# Minibinder design review: an L7Ae-family ribosomal protein

The target was ribosomal protein L7Ae/L30e/S12e/Gadd45 from Aminomonas paucivorans.

Target sequence: MEGGPKREERILGCLGILRRMGALVPGQDRVERALRSSGKWLVLFAEDTNGAVLRRLGALAARQGATIRPLKGIDRRLLGERLGLRPVQVLALPADEPLAERLSGWCDEGSDVHEQNQGV

Starting binder sequence: SFEEILETIKKKLKELKEEIEKSEEPFDIDEVYEKIEDIIEDFKEQAAKFSPGDQRKIRKKVLKELFDLLMPFFDKKDKKEDKESSN

Predicted starting complex, target first:
Amino acid sequence: MEGGPKREERILGCLGILRRMGALVPGQDRVERALRSSGKWLVLFAEDTNGAVLRRLGALAARQGATIRPLKGIDRRLLGERLGLRPVQVLALPADEPLAERLSGWCDEGSDVHEQNQGV
Amino acid sequence: SFEEILETIKKKLKELKEEIEKSEEPFDIDEVYEKIEDIIEDFKEQAAKFSPGDQRKIRKKVLKELFDLLMPFFDKKDKKEDKESSN
């Protein structure tokens, strides 16, 4: 019997804490402003992010050297519900937050058995 | 002062950690949200007295303490897999 929360619950729980502490930037306008500011960012896209939003903010994030992760299994409605917000497609947080590295890893982990073959 | 705020928050986090560790049941993330709500609001109220830069510094330190407190419970399989080895 596992005592800890599942992958999606861990991600959503940490995102909720970050939001309440004022470290989470929700929404495309605010994420765009964050990406244009100094610092390094982790940008998270809901699974169902609109293609135009993904292309626009993804390109900006890439130009700014931000880390980009899709939130597989977590759509905009679930994000909004769990964060106490209206549905939200994109989030950002400072990449140097201790939780950022862990969140990024959990996003990759949720790729179904790590999505790699563990060849080496 | 800066140190007084951090000490107060660290004390609340320690008390929460002890409460979590005493629990024999798996934590519900929503319960964790509720339990840290007072800590978060206290941080926001106390930190508002400082410059935006100092607020960010306090926030990062508090988040690090929260992270250190909660990760064994959130990421149990990664951090506490040393109970009984499957071998």

All structures and effects on binding were computed, not measured, and reflect a prediction model's assessment of the interface.

## Round 1: Y33F+E37R

Y33F+E37R lowered predicted affinity, so the starting design remained the running best. On binder helix 2, Phe33 lay against target Gly13 and Ile17 just as tyrosine had. Binder Glu37 had formed a salt bridge with target Arg20, whereas Arg37 placed a second positive charge there, making repulsion the likelier cause.

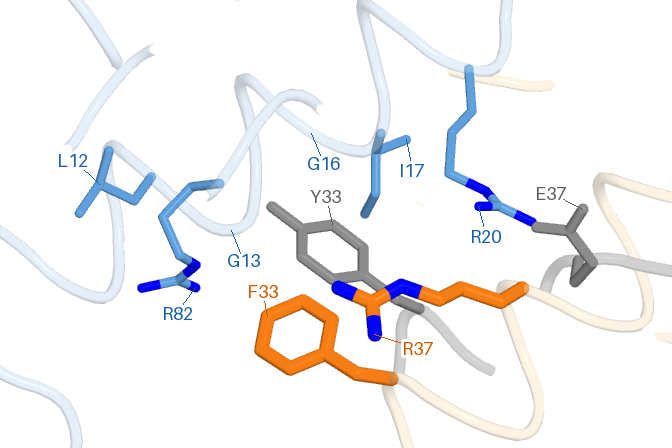
Y33F+E37R near target Gly13, Ile17 and Arg20, with old side chains gray, new ones orange and target residues blue. Throughout, dashed lines are the polar contacts of just the one model drawn; the description keeps to bonds found in a majority of the models.

## Round 2: E37D+K44R+F74S

Predicted affinity was far lower with E37D+K44R+F74S, and the binder could not be placed reliably. On its helix 3, Phe74 had covered target Pro5, Arg10, Cys14 and Trp106, a patch that a small, polar serine probably could not fill. The other two edits altered charged side chains near target Arg20 and may have contributed.

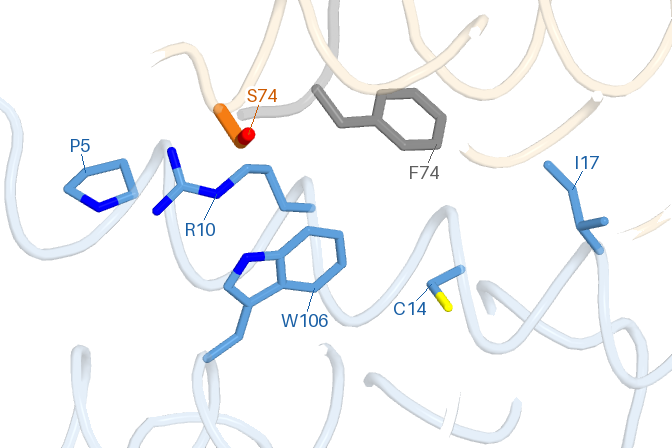
F74S with target Pro5, Arg10, Cys14 and Trp106.

## Round 3: Y33F+F67S+K77N

Y33F+F67S+K77N left predicted affinity about unchanged and was not kept. The binder settled differently, with its Phe33 also reaching target Arg10 and Cys14. Binder Ser67 traded the old ring's contact with target Leu99 for one with Pro98 and a hydrogen bond to Arg102, while binder position 77 stayed unengaged. Losses elsewhere, including binder Leu63 against target Leu18, may have offset the gains.

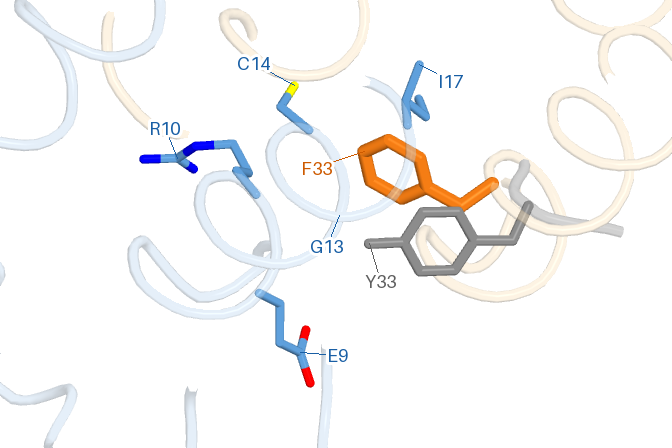
Y33F with target Arg10, Gly13, Cys14 and Ile17, the old binder superimposed on the new pose.

## Round 4: I29R+I36F+M71S

With I29R+I36F+M71S, predicted affinity fell. The binder moved, its Arg29 meeting target Glu9 and its Phe36 finding no lasting partner. Binder Met71 had rested on target Leu99 and Trp106, and Ser71 offered only a hydrogen bond to target Arg102, plausibly a poor exchange for hydrophobic burial.

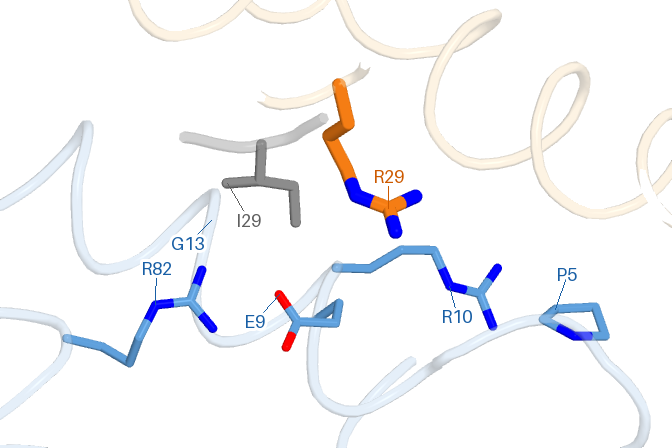
I29R with target Pro5, Glu9 and Arg10.

## Round 5: K64E+L70I+D75L

K64E+L70I+D75L gave far lower predicted affinity. On binder helix 3, Glu64 still touched target Pro98, and Ile70 engaged target Ile17 more fully. Leu75, however, could not reproduce the salt bridge from binder Asp75 to target Arg102. That loss was the clearest suspect, although the charge reversal at binder position 64 could also have mattered.

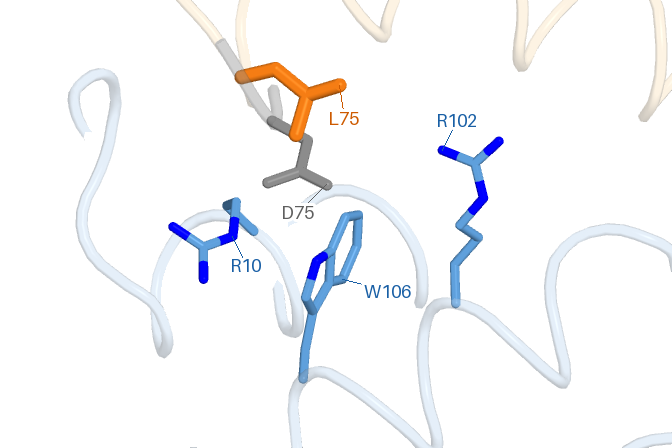
D75L with target Arg10, Arg102 and Trp106.

## Round 6: Y33F+E34L+L63Y

Predicted affinity dropped steeply with Y33F+E34L+L63Y, and no dependable complex emerged. Binder Glu34 had lacked a regular partner, but Leu63 had nestled against target Leu18 and Met21. A larger ring with a polar tip may have fitted that hydrophobic spot poorly.

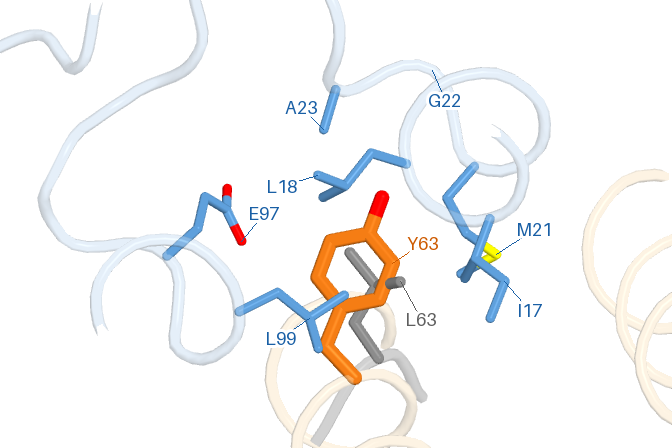
L63Y with target Leu18, Met21 and Leu99.

## Round 7: E34D+L66Y

For E34D+L66Y, predicted affinity was far lower and the binder's placement uncertain. Binder Leu66 had only grazed target Ile17 and Met21, but light contact need not mean spare room. Crowding by tyrosine seemed likelier than harm from the conservative edit at binder position 34.

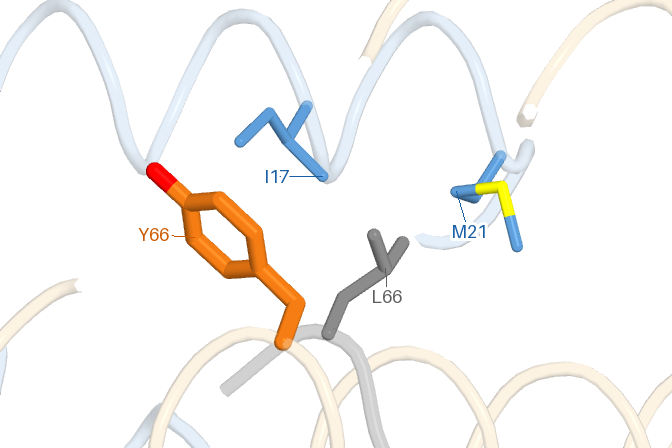
L66Y with target Ile17 and Met21.

## Round 8: Y33W+L63Y

Y33W+L63Y sharply lowered predicted affinity and yielded no trustworthy bound structure. Both edits enlarged binder side chains already in contact, one facing target Gly13 and Ile17, the other Leu18 and Met21. This second failure with Tyr63 suggested a size limit, though neither round tested it alone.

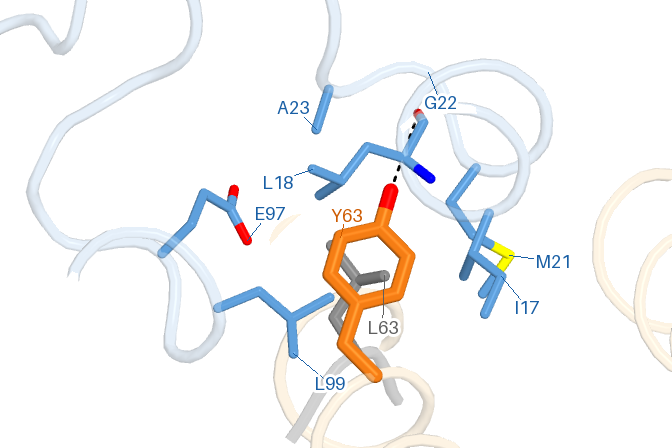
L63Y amid target Ile17, Leu18, Met21 and Ala23.

## Round 9: I29A+L66V+K77S

Predicted affinity was lower after I29A+L66V+K77S. Binder Ala29 lost a faint contact with target Pro5, binder Val66 met target Ile17, and binder Ser77 stayed free. Target Arg20 gained a salt bridge with binder Glu41, but lost binder Ile40 and had the positive binder Lys44 close by. These mixed changes singled out no cause.

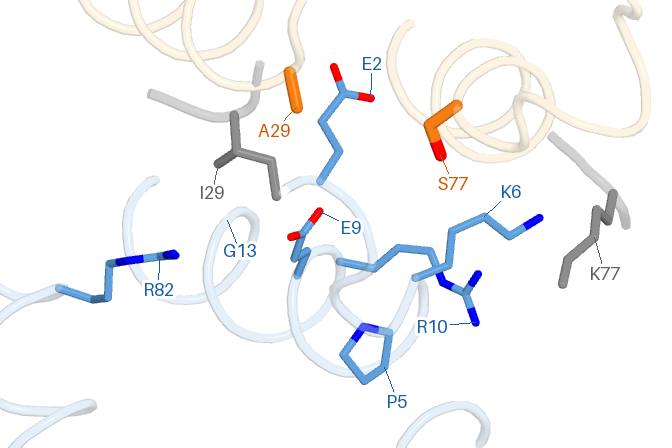
I29A+K77S with target Pro5, Lys6, Glu9 and Arg10.

## Round 10: I29E+E37N+F67A

I29E+E37N+F67A raised predicted affinity and replaced the starting design as the running best. Binder Glu29 formed a salt bridge with target Arg10. Binder Asn37 still touched target Arg20 without the former charge pairing, and the much smaller binder Ala67 still reached target Leu99.

The binder repositioned, bridging its Asp78 to target Arg10 and its Glu81 to target Lys6, while its Arg59 lost the bridge to target Glu97. Better charge matching along the target's Lys6 and Arg10 was a plausible explanation, but no single edit could take credit.

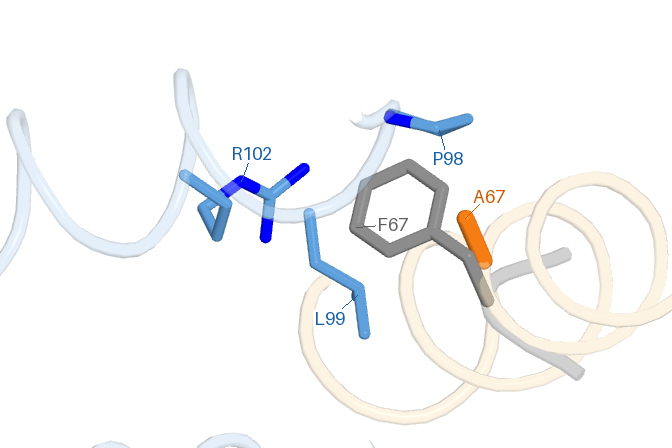
F67A with target Pro98, Leu99 and Arg102.

## Round 11: Y33H+K60R

Against the new running best, Y33H+K60R had far lower predicted affinity. Binder Arg60 kept lysine's salt bridges to target Asp96 and Glu97 and added a hydrogen bond to the Asp96 backbone. The smaller, more polar binder His33 lost target Ile17 and only brushed Gly13. Binder Glu29 also lost its bridge, and binder Phe74 left target Trp106; together these losses probably outweighed the added polar contacts.

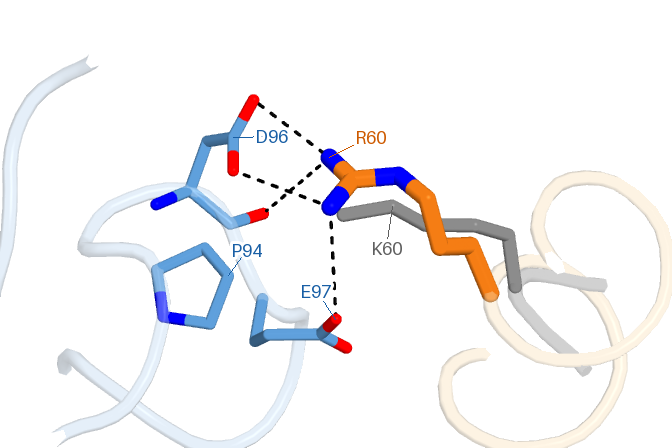
K60R with target Pro94, Asp96 and Glu97.

## Round 12: I40L+E81D

I40L+E81D brought a large fall in predicted affinity. Binder Asp81 preserved the salt bridge to target Lys6. On binder helix 2, Leu40 kept target Arg20 and Met21 but no longer reached Ile17. Isoleucine's branching may have suited this surface better, though the contacts hardly explained so large a drop.

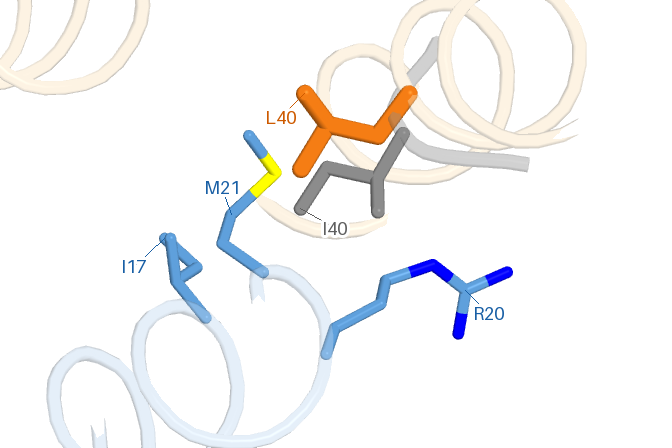
I40L with target Ile17, Arg20 and Met21.

## Round 13: Y33F

On its own, Y33F gave higher predicted affinity and was carried forward. Binder Phe33 retained target Gly13 and Ile17 and added Cys14, while binder Lys44 gained a hydrogen bond to the backbone of target Arg20. Removing the hydroxyl probably let the ring sit more comfortably on this largely nonpolar helix face. This suggested that companion edits had masked its benefit in rounds 1, 3 and 6, although those used a different parent design.

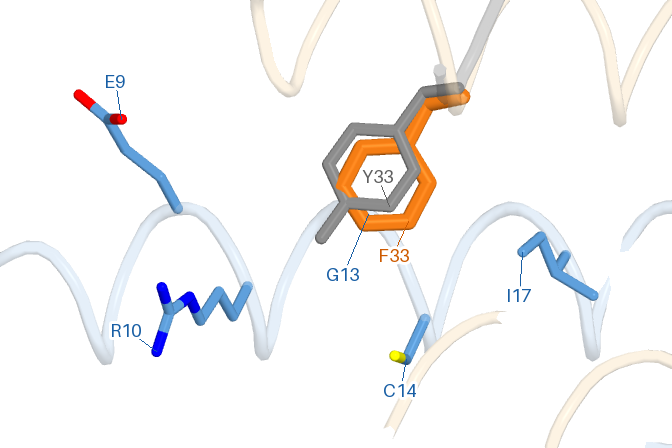
Y33F with target Gly13, Cys14 and Ile17.

## Round 14: E29D+I40M

Predicted affinity went down with E29D+I40M. The shorter binder Asp29 still bridged to target Arg10 but sat near the negative target Glu9. Binder Met40 held only target Met21, giving up Ile17 and Arg20. Either repulsion or thinner packing could have been responsible, and like leucine, methionine failed to span the patch that isoleucine covered.

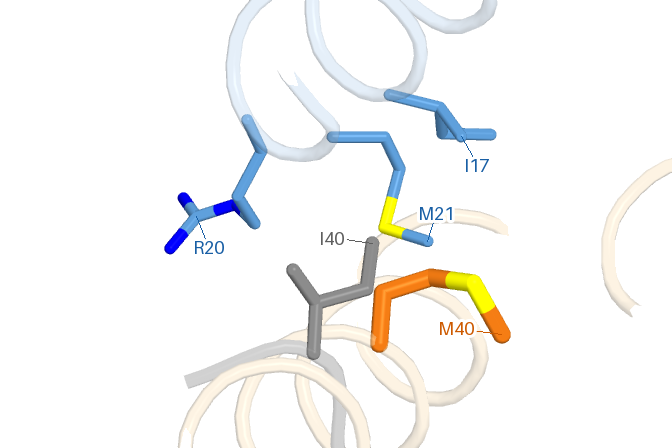
I40M with target Ile17, Arg20 and Met21.

## Round 15: K44L+L66I

Predicted affinity rose with K44L+L66I, and both edits joined the running best. Binder Ile66 sat against target Ile17, which leucine had merely skimmed. Binder Leu44 gave up the hydrogen bond to the target Arg20 backbone but removed a positive charge near that arginine. Elsewhere, binder Asn37 gained a backbone hydrogen bond with target Arg20, and binder Phe74 reached target Cys14. Closer packing, reduced repulsion or both may have helped.

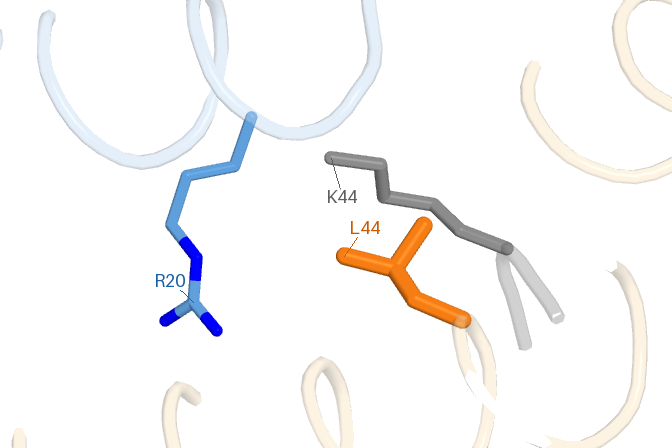
K44L beside target Arg20.

## Round 16: I5V+E18D+M71S

I5V+E18D+M71S lowered predicted affinity. Positions 5 and 18, on binder helix 1, had no persistent contact with the target before or after. Binder Ser71 kept the backbone hydrogen bond with target Arg102 but lost methionine's packing against target Pro98 and Arg102, the most evident cost.

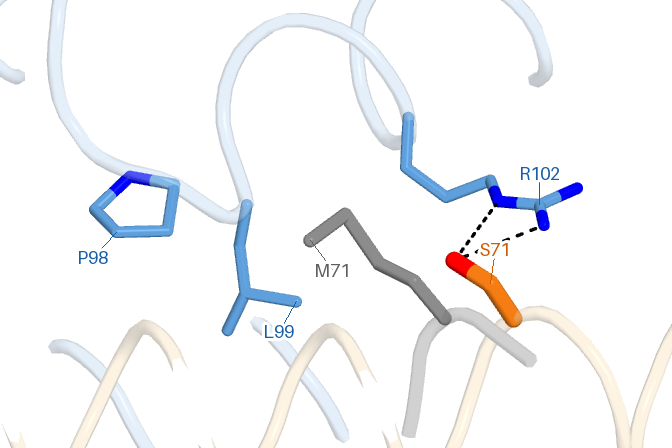
M71S with target Pro98, Leu99 and Arg102.

## Round 17: K14Q+K22A+M71S

With K14Q+K22A+M71S, predicted affinity was again lower. The edits on binder helix 1 lay outside the interface, and Ser71 shed the same packing as before. M71S had now accompanied a decline with three different sets of partners, which implicated the loss of methionine without isolating it.

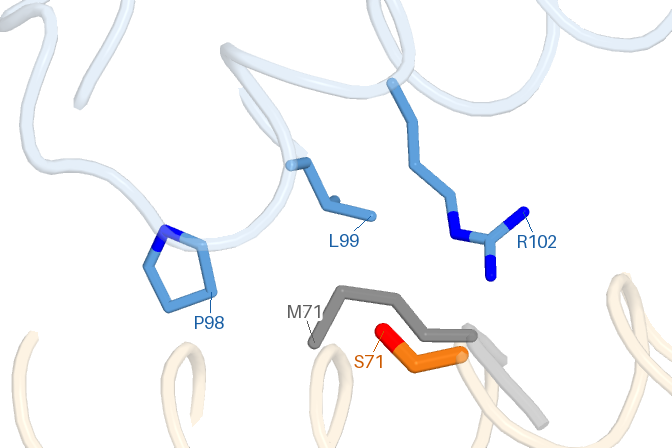
M71S beside target Pro98, Leu99 and Arg102.

## Round 18: D82A

D82A made no appreciable difference to predicted affinity and was not adopted. Neither aspartate nor alanine at this position, late in binder helix 3, consistently touched the target.

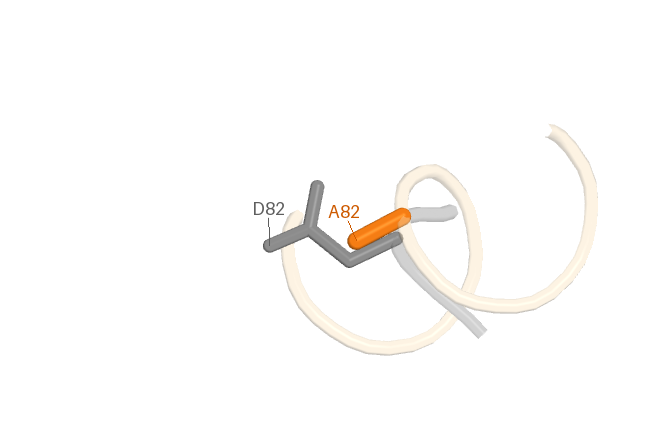
D82A, with no target residue near enough to be drawn.

## The final design: I29E+Y33F+E37N+K44L+L66I+F67A

The design from round 15 was the best overall, with a confidently modelled interface and far higher predicted affinity than the start.

Final binder sequence: SFEEILETIKKKLKELKEEIEKSEEPFDEDEVFEKINDIIEDFLEQAAKFSPGDQRKIRKKVLKEIADLLMPFFDKKDKKEDKESSN

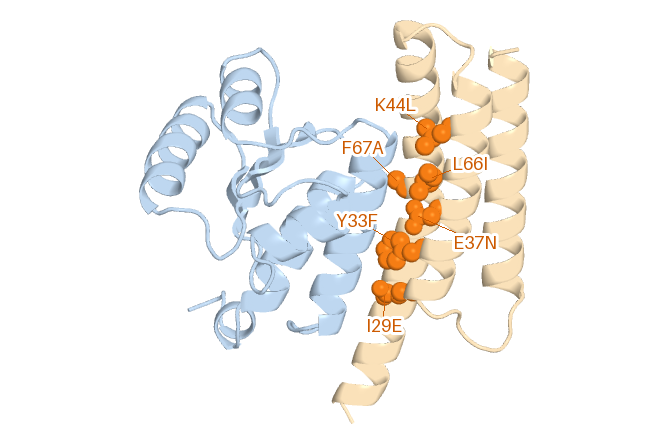
The final complex, with the target pale blue, the binder pale orange and side chains that differ from the start as orange spheres.

## What this target wants from a binder

The predictions favored a closely fitted hydrophobic surface on binder helices 2 and 3. Binder Phe33, Ile36, Ile40 and Ile66 surrounded target Ile17, while binder Ile40, Phe43, Val62 and Leu63 gathered around target Met21. The preferred binder side chains were a nonpolar ring at 33, isoleucine at 40 and 66, and leucine at 63. Large hydrophobic residues also appeared useful at binder positions 71 and 74, facing target Pro98 and Trp106 respectively, whereas alanine sufficed at binder position 67.

Around that core, the predictions favored acidic partners for the target's basic residues: binder Glu29 and Asp78 for target Arg10, binder Glu81 for target Lys6, and binder Asp75 for target Arg102. Near target Arg20, neutral binder Asn37 and Leu44 served well.

The binder features to avoid, mostly inferred from combined edits, were tyrosine at 63 or 66, histidine or tryptophan at 33, serine at 71 or 74, leucine or methionine at 40, loss of the acid at 75, and positive charge beside target Arg20.